User: Which surface of the target does this antibody cover?

Reply: The target is dTMP kinase from Pseudomonas putida, possibly just one domain of it. The antibody Fv covers a helix and the loop after it, plus a neighbouring patch formed by the N-terminal segment, a second loop and a strand tryptophan. Nothing here is measured in a lab: the structures are computed, and each effect is judged by how a structure prediction model rates the interface.

User: These are the starting sequences, numbered sequentially along each chain.

Target: MHMPFISIEGIDGSGKSEQVKRLVDHLRALGLSVLQTKEPDGGHLGKEVRAILTHADRNLASAEQLLLVSAARYDHVKNVIRPALENGQWVILRSFR

Starting design: VH: QVQLVQSGAEVKKPGSSVKVSCKASGYTFTEYLMHWVRQAPGQGLEWIGYILLTFGIIEYNQKFKDKATITADESTNTAYMELSSLRSEDTAVYYCARSEQGLDYWGQGTLVTVSS VL: DIQMTQSPSTLSASVGDRVTITCSASSSIKGLHWYQQKPGKAPKLLIYTVSNLESGVPARFSGSGSGTEFTLTISSLQPDDFATYYCHQLFRLPPTFGQGTKVEVK

Co-folded model of the target and the binder:
Amino acid sequence: MHMPFISIEGIDGSGKSEQVKRLVDHLRALGLSVLQTKEPDGGHLGKEVRAILTHADRNLASAEQLLLVSAARYDHVKNVIRPALENGQWVILRSFR
Amino acid sequence: QVQLVQSGAEVKKPGSSVKVSCKASGYTFTEYLMHWVRQAPGQGLEWIGYILLTFGIIEYNQKFKDKATITADESTNTAYMELSSLRSEDTAVYYCARSEQGLDYWGQGTLVTVSS
Amino acid sequence: DIQMTQSPSTLSASVGDRVTITCSASSSIKGLHWYQQKPGKAPKLLIYTVSNLESGVPARFSGSGSGTEFTLTISSLQPDDFATYYCHQLFRLPPTFGQGTKVEVK
């Protein structure tokens, strides 16, 4: 994979956020262009998908939840991550998976 | 005092490979980008790739992705670049260089000559 | 890729002249750098991040610019300044150099 892309997967909490911050700050201190982004909120659909998943009456089947998360991920990759990589930026993704 | 010392000149036949070394001293080797840059005779500068060991990062210019392999050995503070399937147009001086913002320290260069 | 175009490619000048070299980027960048190279020697960093003078570089060298247009200026050319100069961006992948500007004796 020839993309300047790092995904940091993780559990909750300030530990992951601090690790992402250290990496991003280090790359920027070396003069590199860096986009920091996160799942699921990084794209246009992510926030709306989160709202559906958290405020819905919780009647959604597991398959429906998977499809919604997949749509948010597809949107994020297509409309945010891929354009940044094509523009020669590093992309540092915080993933909850 | 930062210093980058490269291996000596090489004369190679087409189709062979060469491995150039760059030994670093005077700074924390793993925390800075180490670049490889080439200059063909009478030509300008061309970026090949870089390595940053702290985060396991290696990036290549697409032009050299199937030509060059960049590695490093943290225990000896030495960066390496291997060029494969050498051709006459690979004849050039190859530099290692460190960057913080710009390329502030350069090795002395390694001439690789590829001829029949 | 971001193309870096220097102007002029060759410049004839005399000691004492004010020399200006320009570098044009095909899209907006931050962190443009300038190098001096003499025959048979490695390049030497002069200016980093547009306008910062590298340690040990004479004060007659200066840099300016932003966006896509950048300038290296030598306020009063000295004999040691006859060399080739390169601009360079490291901000976006892949890092790219200008084609070089040779400053030679008039």

What does VH phenylalanine 55 to histidine, in CDR-H2, do?

Reply: Predicted binding is much weaker. VH Phe55 rests against Leu23 and His26 on the target's helix, whereas the mutant cannot be placed with confidence. A smaller, more polar ring probably covers that leucine poorly.

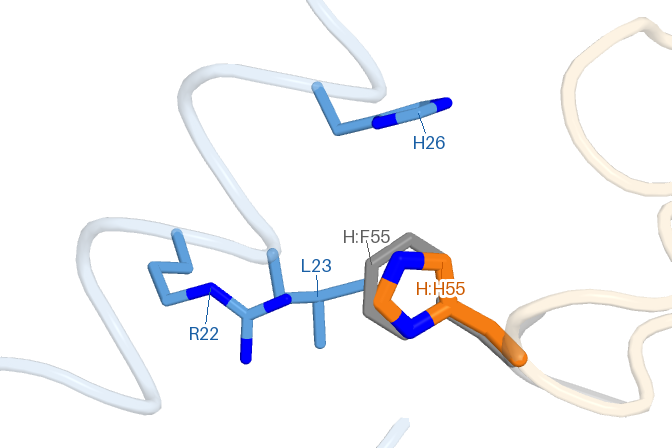
VH phenylalanine 55 to histidine, overlaid on the earlier pose near Arg22, Leu23 and His26, with the old side chain gray, the new one orange and target residues blue. The close-ups each come from a single predicted structure, whose polar contacts are dashed; the text goes by what most predictions agree on, which may be fewer bonds.

User: And VH glutamate 100 to tyrosine, in CDR-H3?

Reply: It scores far below the current lead, still the starting design. The glutamate only grazes the target's Ala29, Leu30 and Gly31, yet tyrosine leaves no reliable pose. Such light contacts don't explain the loss.

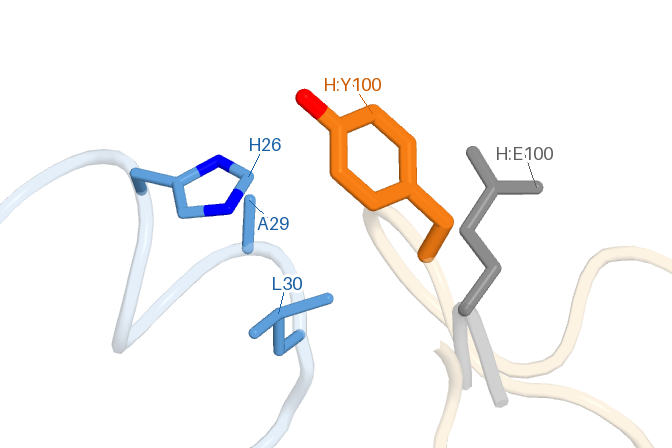
VH glutamate 100 to tyrosine, with the target's His26, Ala29 and Leu30.

User: What about VH tyrosine 50 to arginine, in CDR-H2?

Reply: The modelled interaction gets much weaker. VH Tyr50 hydrogen-bonds to the target's Trp90, and with arginine the complex becomes uncertain. A flexible, charged chain may be a poor substitute for a rigid ring holding a hydroxyl in place.

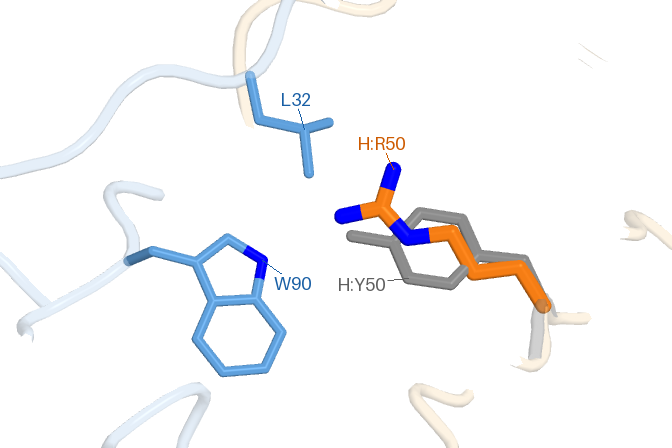
VH tyrosine 50 to arginine, overlaid on the earlier pose near the target's Leu32 and Trp90.

User: How does VH leucine 33 to aspartate, in CDR-H1, fare?

Reply: Predicted binding is about the same. Leucine lies against the target's Leu30 and Leu32; aspartate keeps Leu30 and both touches and hydrogen-bonds to His26.

Elsewhere, VH Phe55 reaches the target's Arg22, VH Ile57 reaches Leu23, and VL Arg92 bonds to the Asn87 backbone. However, VH Glu31 loses its backbone bond to His26, VH Leu52 leaves Leu30, and VL Phe91 leaves Leu32. Gains and losses seem to cancel, and the mutation is not kept.

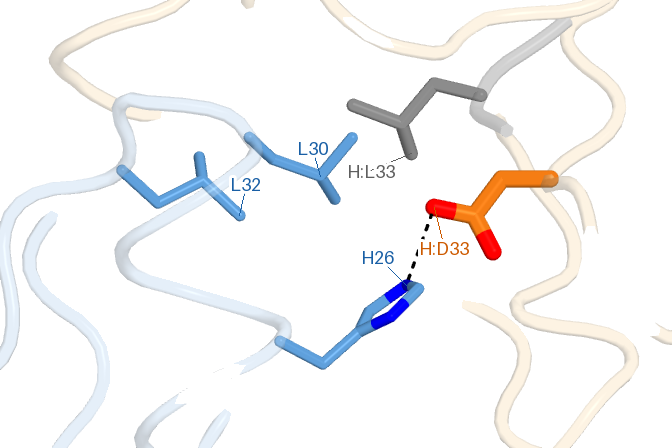
VH leucine 33 to aspartate, with the target's His26, Leu30 and Leu32.

User: What happens with VH phenylalanine 55 to valine?

Reply: This mutant scores well below the current lead and has no dependable pose. Valine is hydrophobic, but probably too short to span the target's Leu23 and His26 as the ring does.

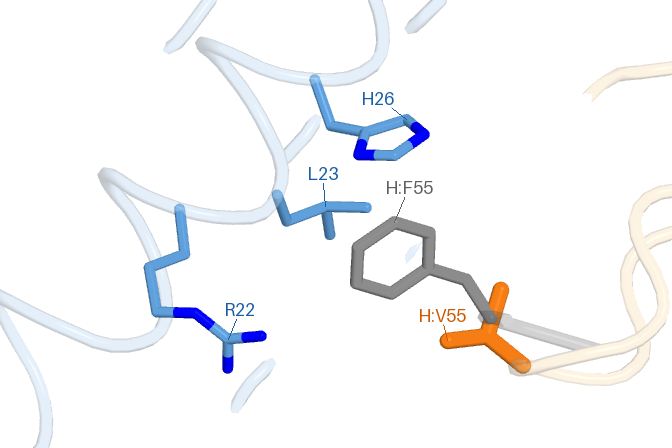
VH phenylalanine 55 to valine, overlaid on the earlier pose near the target's Arg22, Leu23 and His26.

User: And VH leucine 33 to isoleucine?

Reply: Predicted binding is far weaker. The packing against the target's Leu30 and Leu32 gives way to an uncertain arrangement. Since aspartate is tolerated, shape may matter more than hydrophobicity: leucine and aspartate both branch at the gamma carbon, while isoleucine branches closer to the backbone.

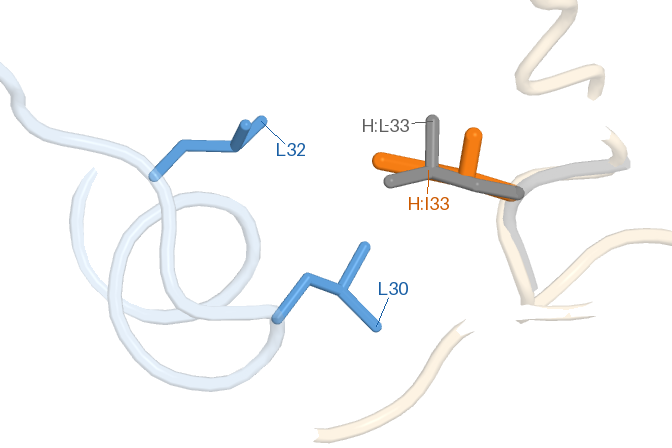
VH leucine 33 to isoleucine, with the target's Leu30 and Leu32.

User: What does VL leucine 93 to methionine, in CDR-L3, do?

Reply: The modelled interaction weakens sharply. VL Leu93 nestles against the target's Pro4 and Gly88, with a backbone-to-backbone hydrogen bond to Gly88. Methionine yields no trustworthy placement, perhaps because its longer, more flexible chain fills that space less well.

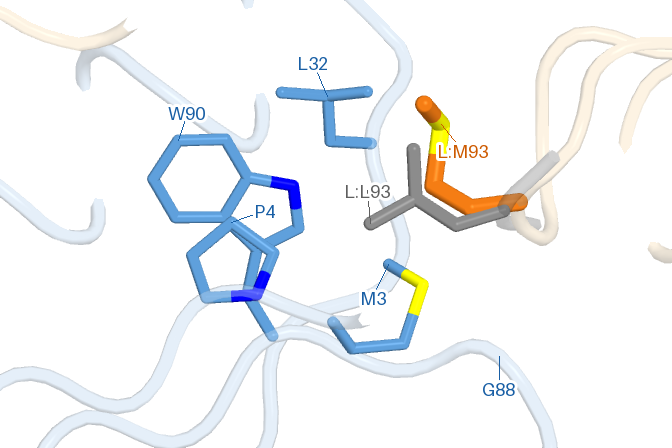
VL leucine 93 to methionine, with the target's Pro4, Gly88 and Trp90.

User: How about VH tyrosine 50 to histidine?

Reply: It scores far below the current lead, and its position on the target is unresolved. Histidine can form hydrogen bonds, but may not reach the target's Trp90 as tyrosine does.

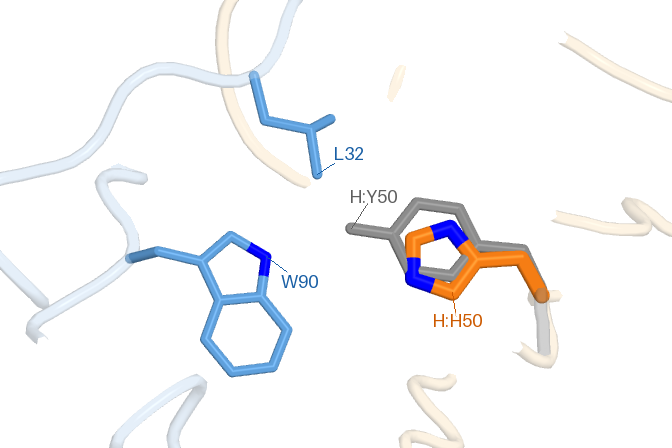
VH tyrosine 50 to histidine, overlaid on the earlier pose near the target's Leu32 and Trp90.

User: And VL phenylalanine 91 to tyrosine, in CDR-L3?

Reply: Predicted binding is stronger, and this mutant becomes the current lead. Both rings lie against the target's Leu32 and Ser33, and both residues bond backbone to backbone with Ser33. The hydroxyl shows no new partner, and VL Leu90 loses its touch on Leu32, so the contacts don't account for the gain.

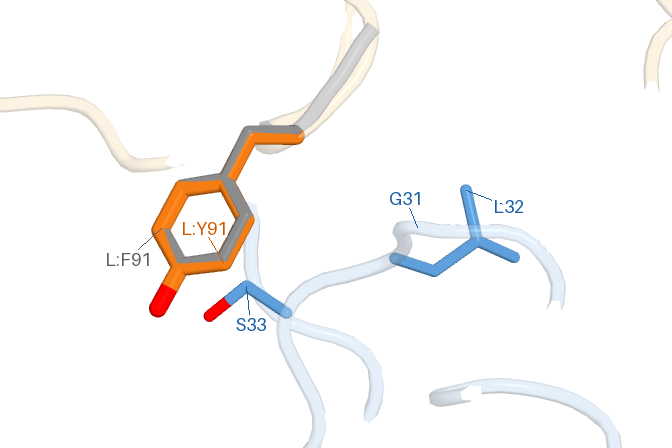
VL phenylalanine 91 to tyrosine, with the target's Gly31, Leu32 and Ser33.

User: What about VH phenylalanine 55 to tyrosine?

Reply: The modelled interaction gets stronger, so the mutation joins VL Tyr91 in the current lead. Just before this change, the phenylalanine touches the target's Arg22, Leu23 and His26. Tyrosine gives up Arg22, keeps the other two and adds a hydrogen bond to His26, while VL Leu90 now meets the target's Gly31. Adding a polar bond while keeping the large ring plausibly explains the gain.

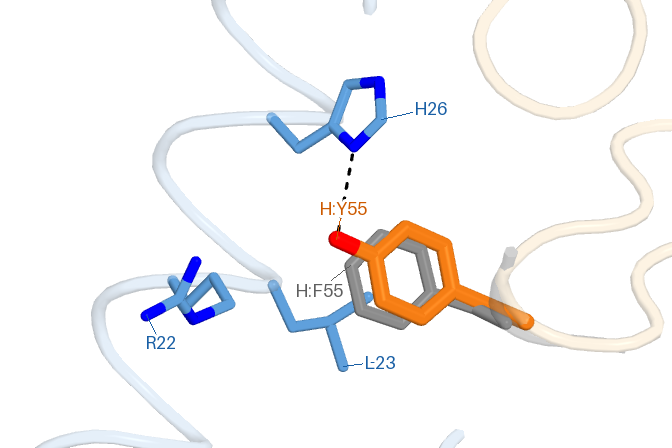
VH phenylalanine 55 to tyrosine, with the target's Arg22, Leu23 and His26.

User: How does VH leucine 52 to valine, in CDR-H2, compare?

Reply: Predicted binding is much weaker. VH Leu52 makes a hydrophobic contact with the target's Leu30, and the valine mutant finds no convincing pose. Being one carbon shorter, it may fall short of that partner.

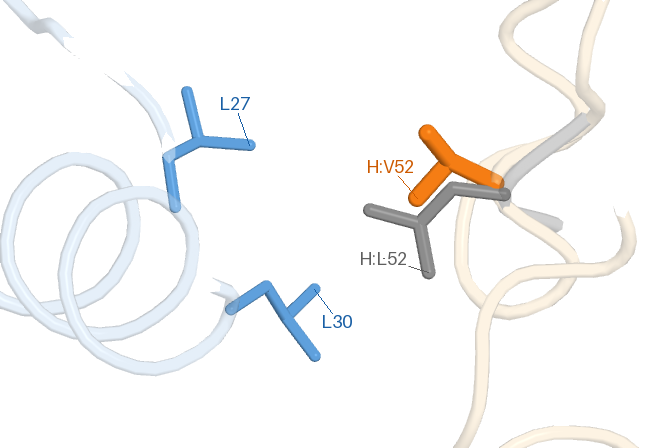
VH leucine 52 to valine, overlaid on the earlier pose near the target's Leu27 and Leu30.

User: And VL tyrosine 91 to valine?

Reply: The mutant scores far below the current lead, with its docking left in doubt. Valine probably cannot replace the broad face that the ring lays over the target's Leu32 and Ser33.

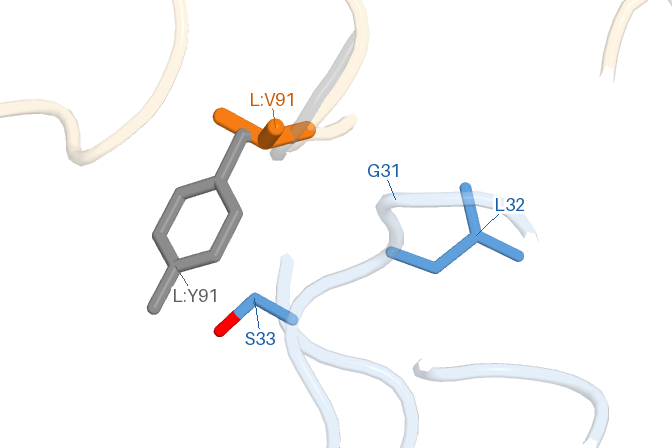
VL tyrosine 91 to valine, overlaid on the earlier pose near the target's Gly31, Leu32 and Ser33.

User: What about VL tyrosine 91 to arginine?

Reply: The modelled interaction is much weaker. Arginine keeps both the backbone bond and the packing with the target's Ser33, but loses Leu32, and VL Leu90 comes away from Gly31. This suggests that the backbone bond is not enough, and that an aromatic ring suits this spot better than a charged chain.

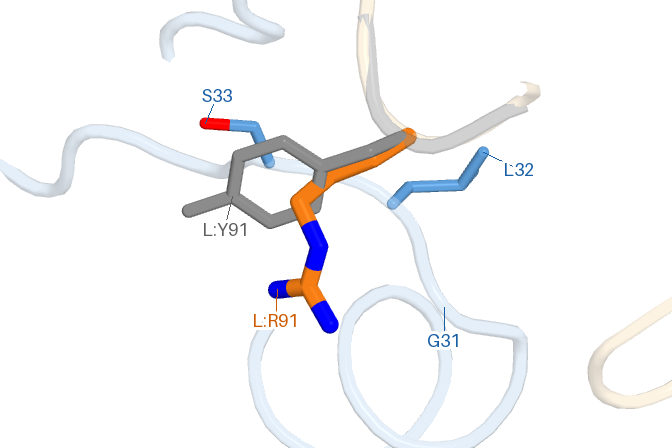
VL tyrosine 91 to arginine, with the target's Gly31, Leu32 and Ser33.

User: What does VH tyrosine 50 to phenylalanine do?

Reply: Predicted binding drops steeply. The ring sits against the target's Trp90, but the hydrogen bond is gone. VH Leu33 loses the target's Leu32, and VL Leu90 shifts from Gly31 to Leu32. Only the hydroxyl is removed, so its bond to Trp90 is probably an important anchor.

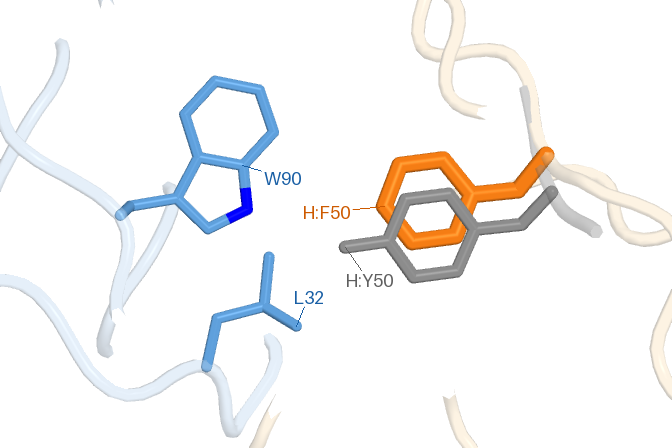
VH tyrosine 50 to phenylalanine, with the target's Leu32 and Trp90.

User: And VH leucine 52 to isoleucine?

Reply: It scores well below the current lead and gives no credible pose. Isoleucine matches leucine in size, so the fit against the target's Leu30 seems to depend on where the side chain branches.

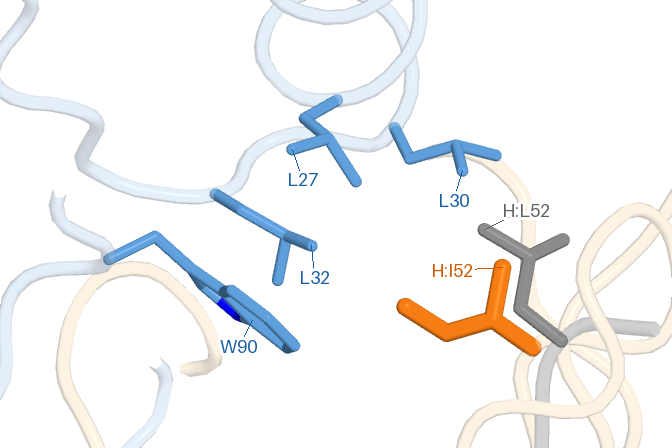
VH leucine 52 to isoleucine, with the target's Leu27, Leu30 and Leu32.

User: How about VH leucine 52 to asparagine?

Reply: The modelled interaction gets far weaker, and the binding mode is unclear. Asparagine roughly shares leucine's outline, but its polar amide is presumably a poor partner for the target's Leu30.

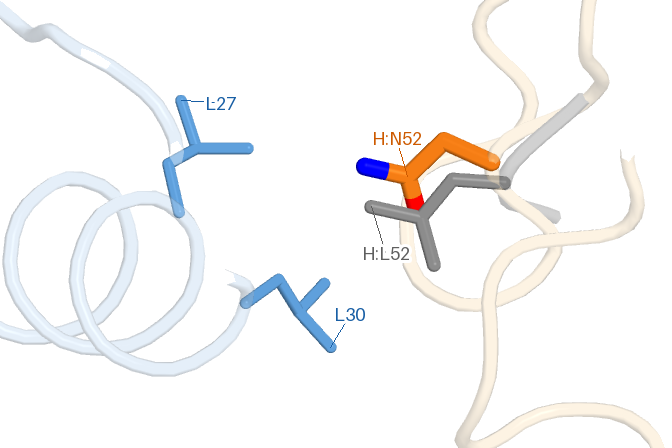
VH leucine 52 to asparagine, overlaid on the earlier pose near the target's Leu27 and Leu30.

User: What happens with VH tyrosine 50 to lysine?

Reply: Predicted binding is much weaker, with no settled placement. Lysine has length but neither ring nor hydroxyl, so it probably cannot reproduce the bond to the target's Trp90.

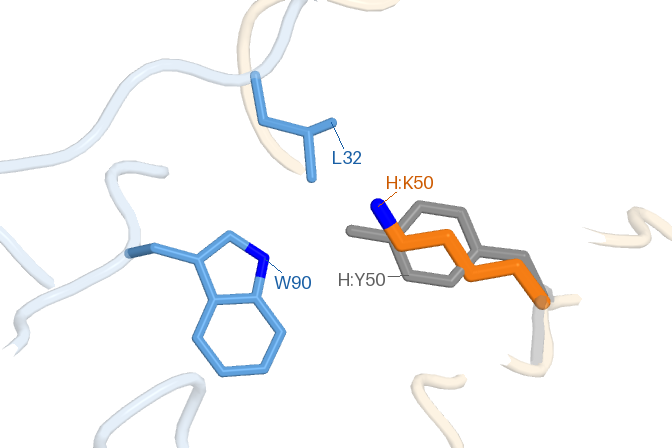
VH tyrosine 50 to lysine, overlaid on the earlier pose near the target's Leu32 and Trp90.

User: And VH tyrosine 55 to alanine?

Reply: This mutant scores far below the current lead and cannot be positioned reliably. Alanine removes both the ring that covers the target's Leu23 and His26 and the hydroxyl available to His26, likely leaving the helix poorly held.

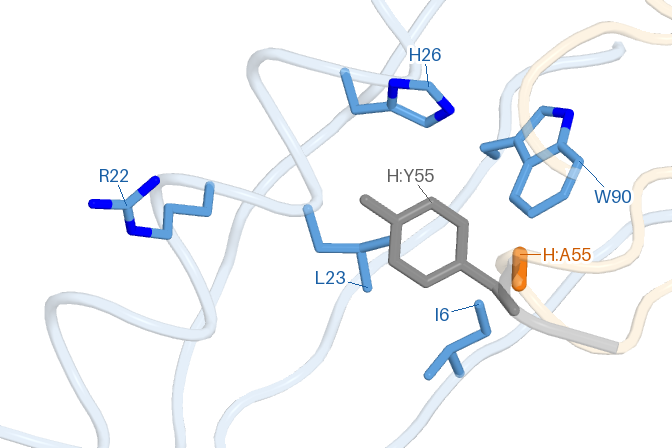
VH tyrosine 55 to alanine, overlaid on the earlier pose near the target's Arg22, Leu23 and His26.

User: Which design comes out best overall?

Reply: The one carrying VL phenylalanine 91 to tyrosine and VH phenylalanine 55 to tyrosine. Its predicted binding is much stronger than the starting design's, though the modelled interface is only moderately confident, and whether it really binds is unknown.

Final design: VH: QVQLVQSGAEVKKPGSSVKVSCKASGYTFTEYLMHWVRQAPGQGLEWIGYILLTYGIIEYNQKFKDKATITADESTNTAYMELSSLRSEDTAVYYCARSEQGLDYWGQGTLVTVSS VL: DIQMTQSPSTLSASVGDRVTITCSASSSIKGLHWYQQKPGKAPKLLIYTVSNLESGVPARFSGSGSGTEFTLTISSLQPDDFATYYCHQLYRLPPTFGQGTKVEVK

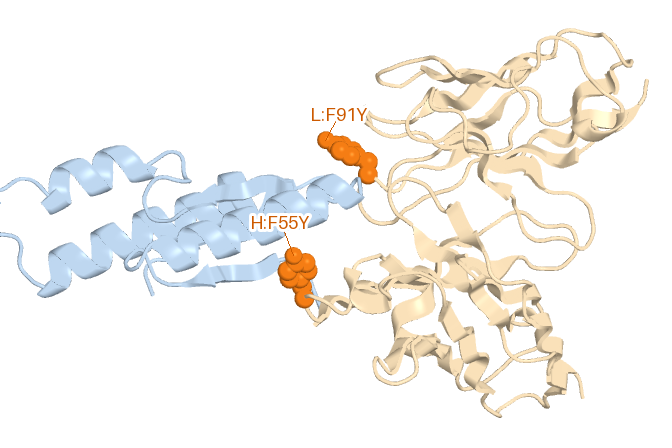
The whole final complex, with the target pale blue, the binder pale orange and the side chains that differ from the start as orange spheres.

User: So what does this target want from a binder?

Reply: The predictions favor three tyrosines: VH Tyr55 covering the target's Leu23 and bonding to His26, VH Tyr50 bonding to Trp90, and VL Tyr91 lying over Leu32 and Ser33. They also favor leucine at VH 52, against the target's Leu30, and at VL 93, against Pro4 and Gly88. VH 33 accepts leucine or aspartate. Backbone bonds from CDR-L3 to the target's Ser33 and Gly88 persist in the final model, as do bonds from VH Gln101 to Ala29 and VL Arg92 to Asn87, though those two binder positions are untested.

The predictions argue against losing the VH Tyr50 hydroxyl, or putting smaller or positively charged side chains in place of these rings. They also disfavor tyrosine at VH 100 and a polar amide at VH 52. Even mild-looking swaps of the interface leucines, to isoleucine, valine or methionine, sharply weaken predicted binding wherever they are tried.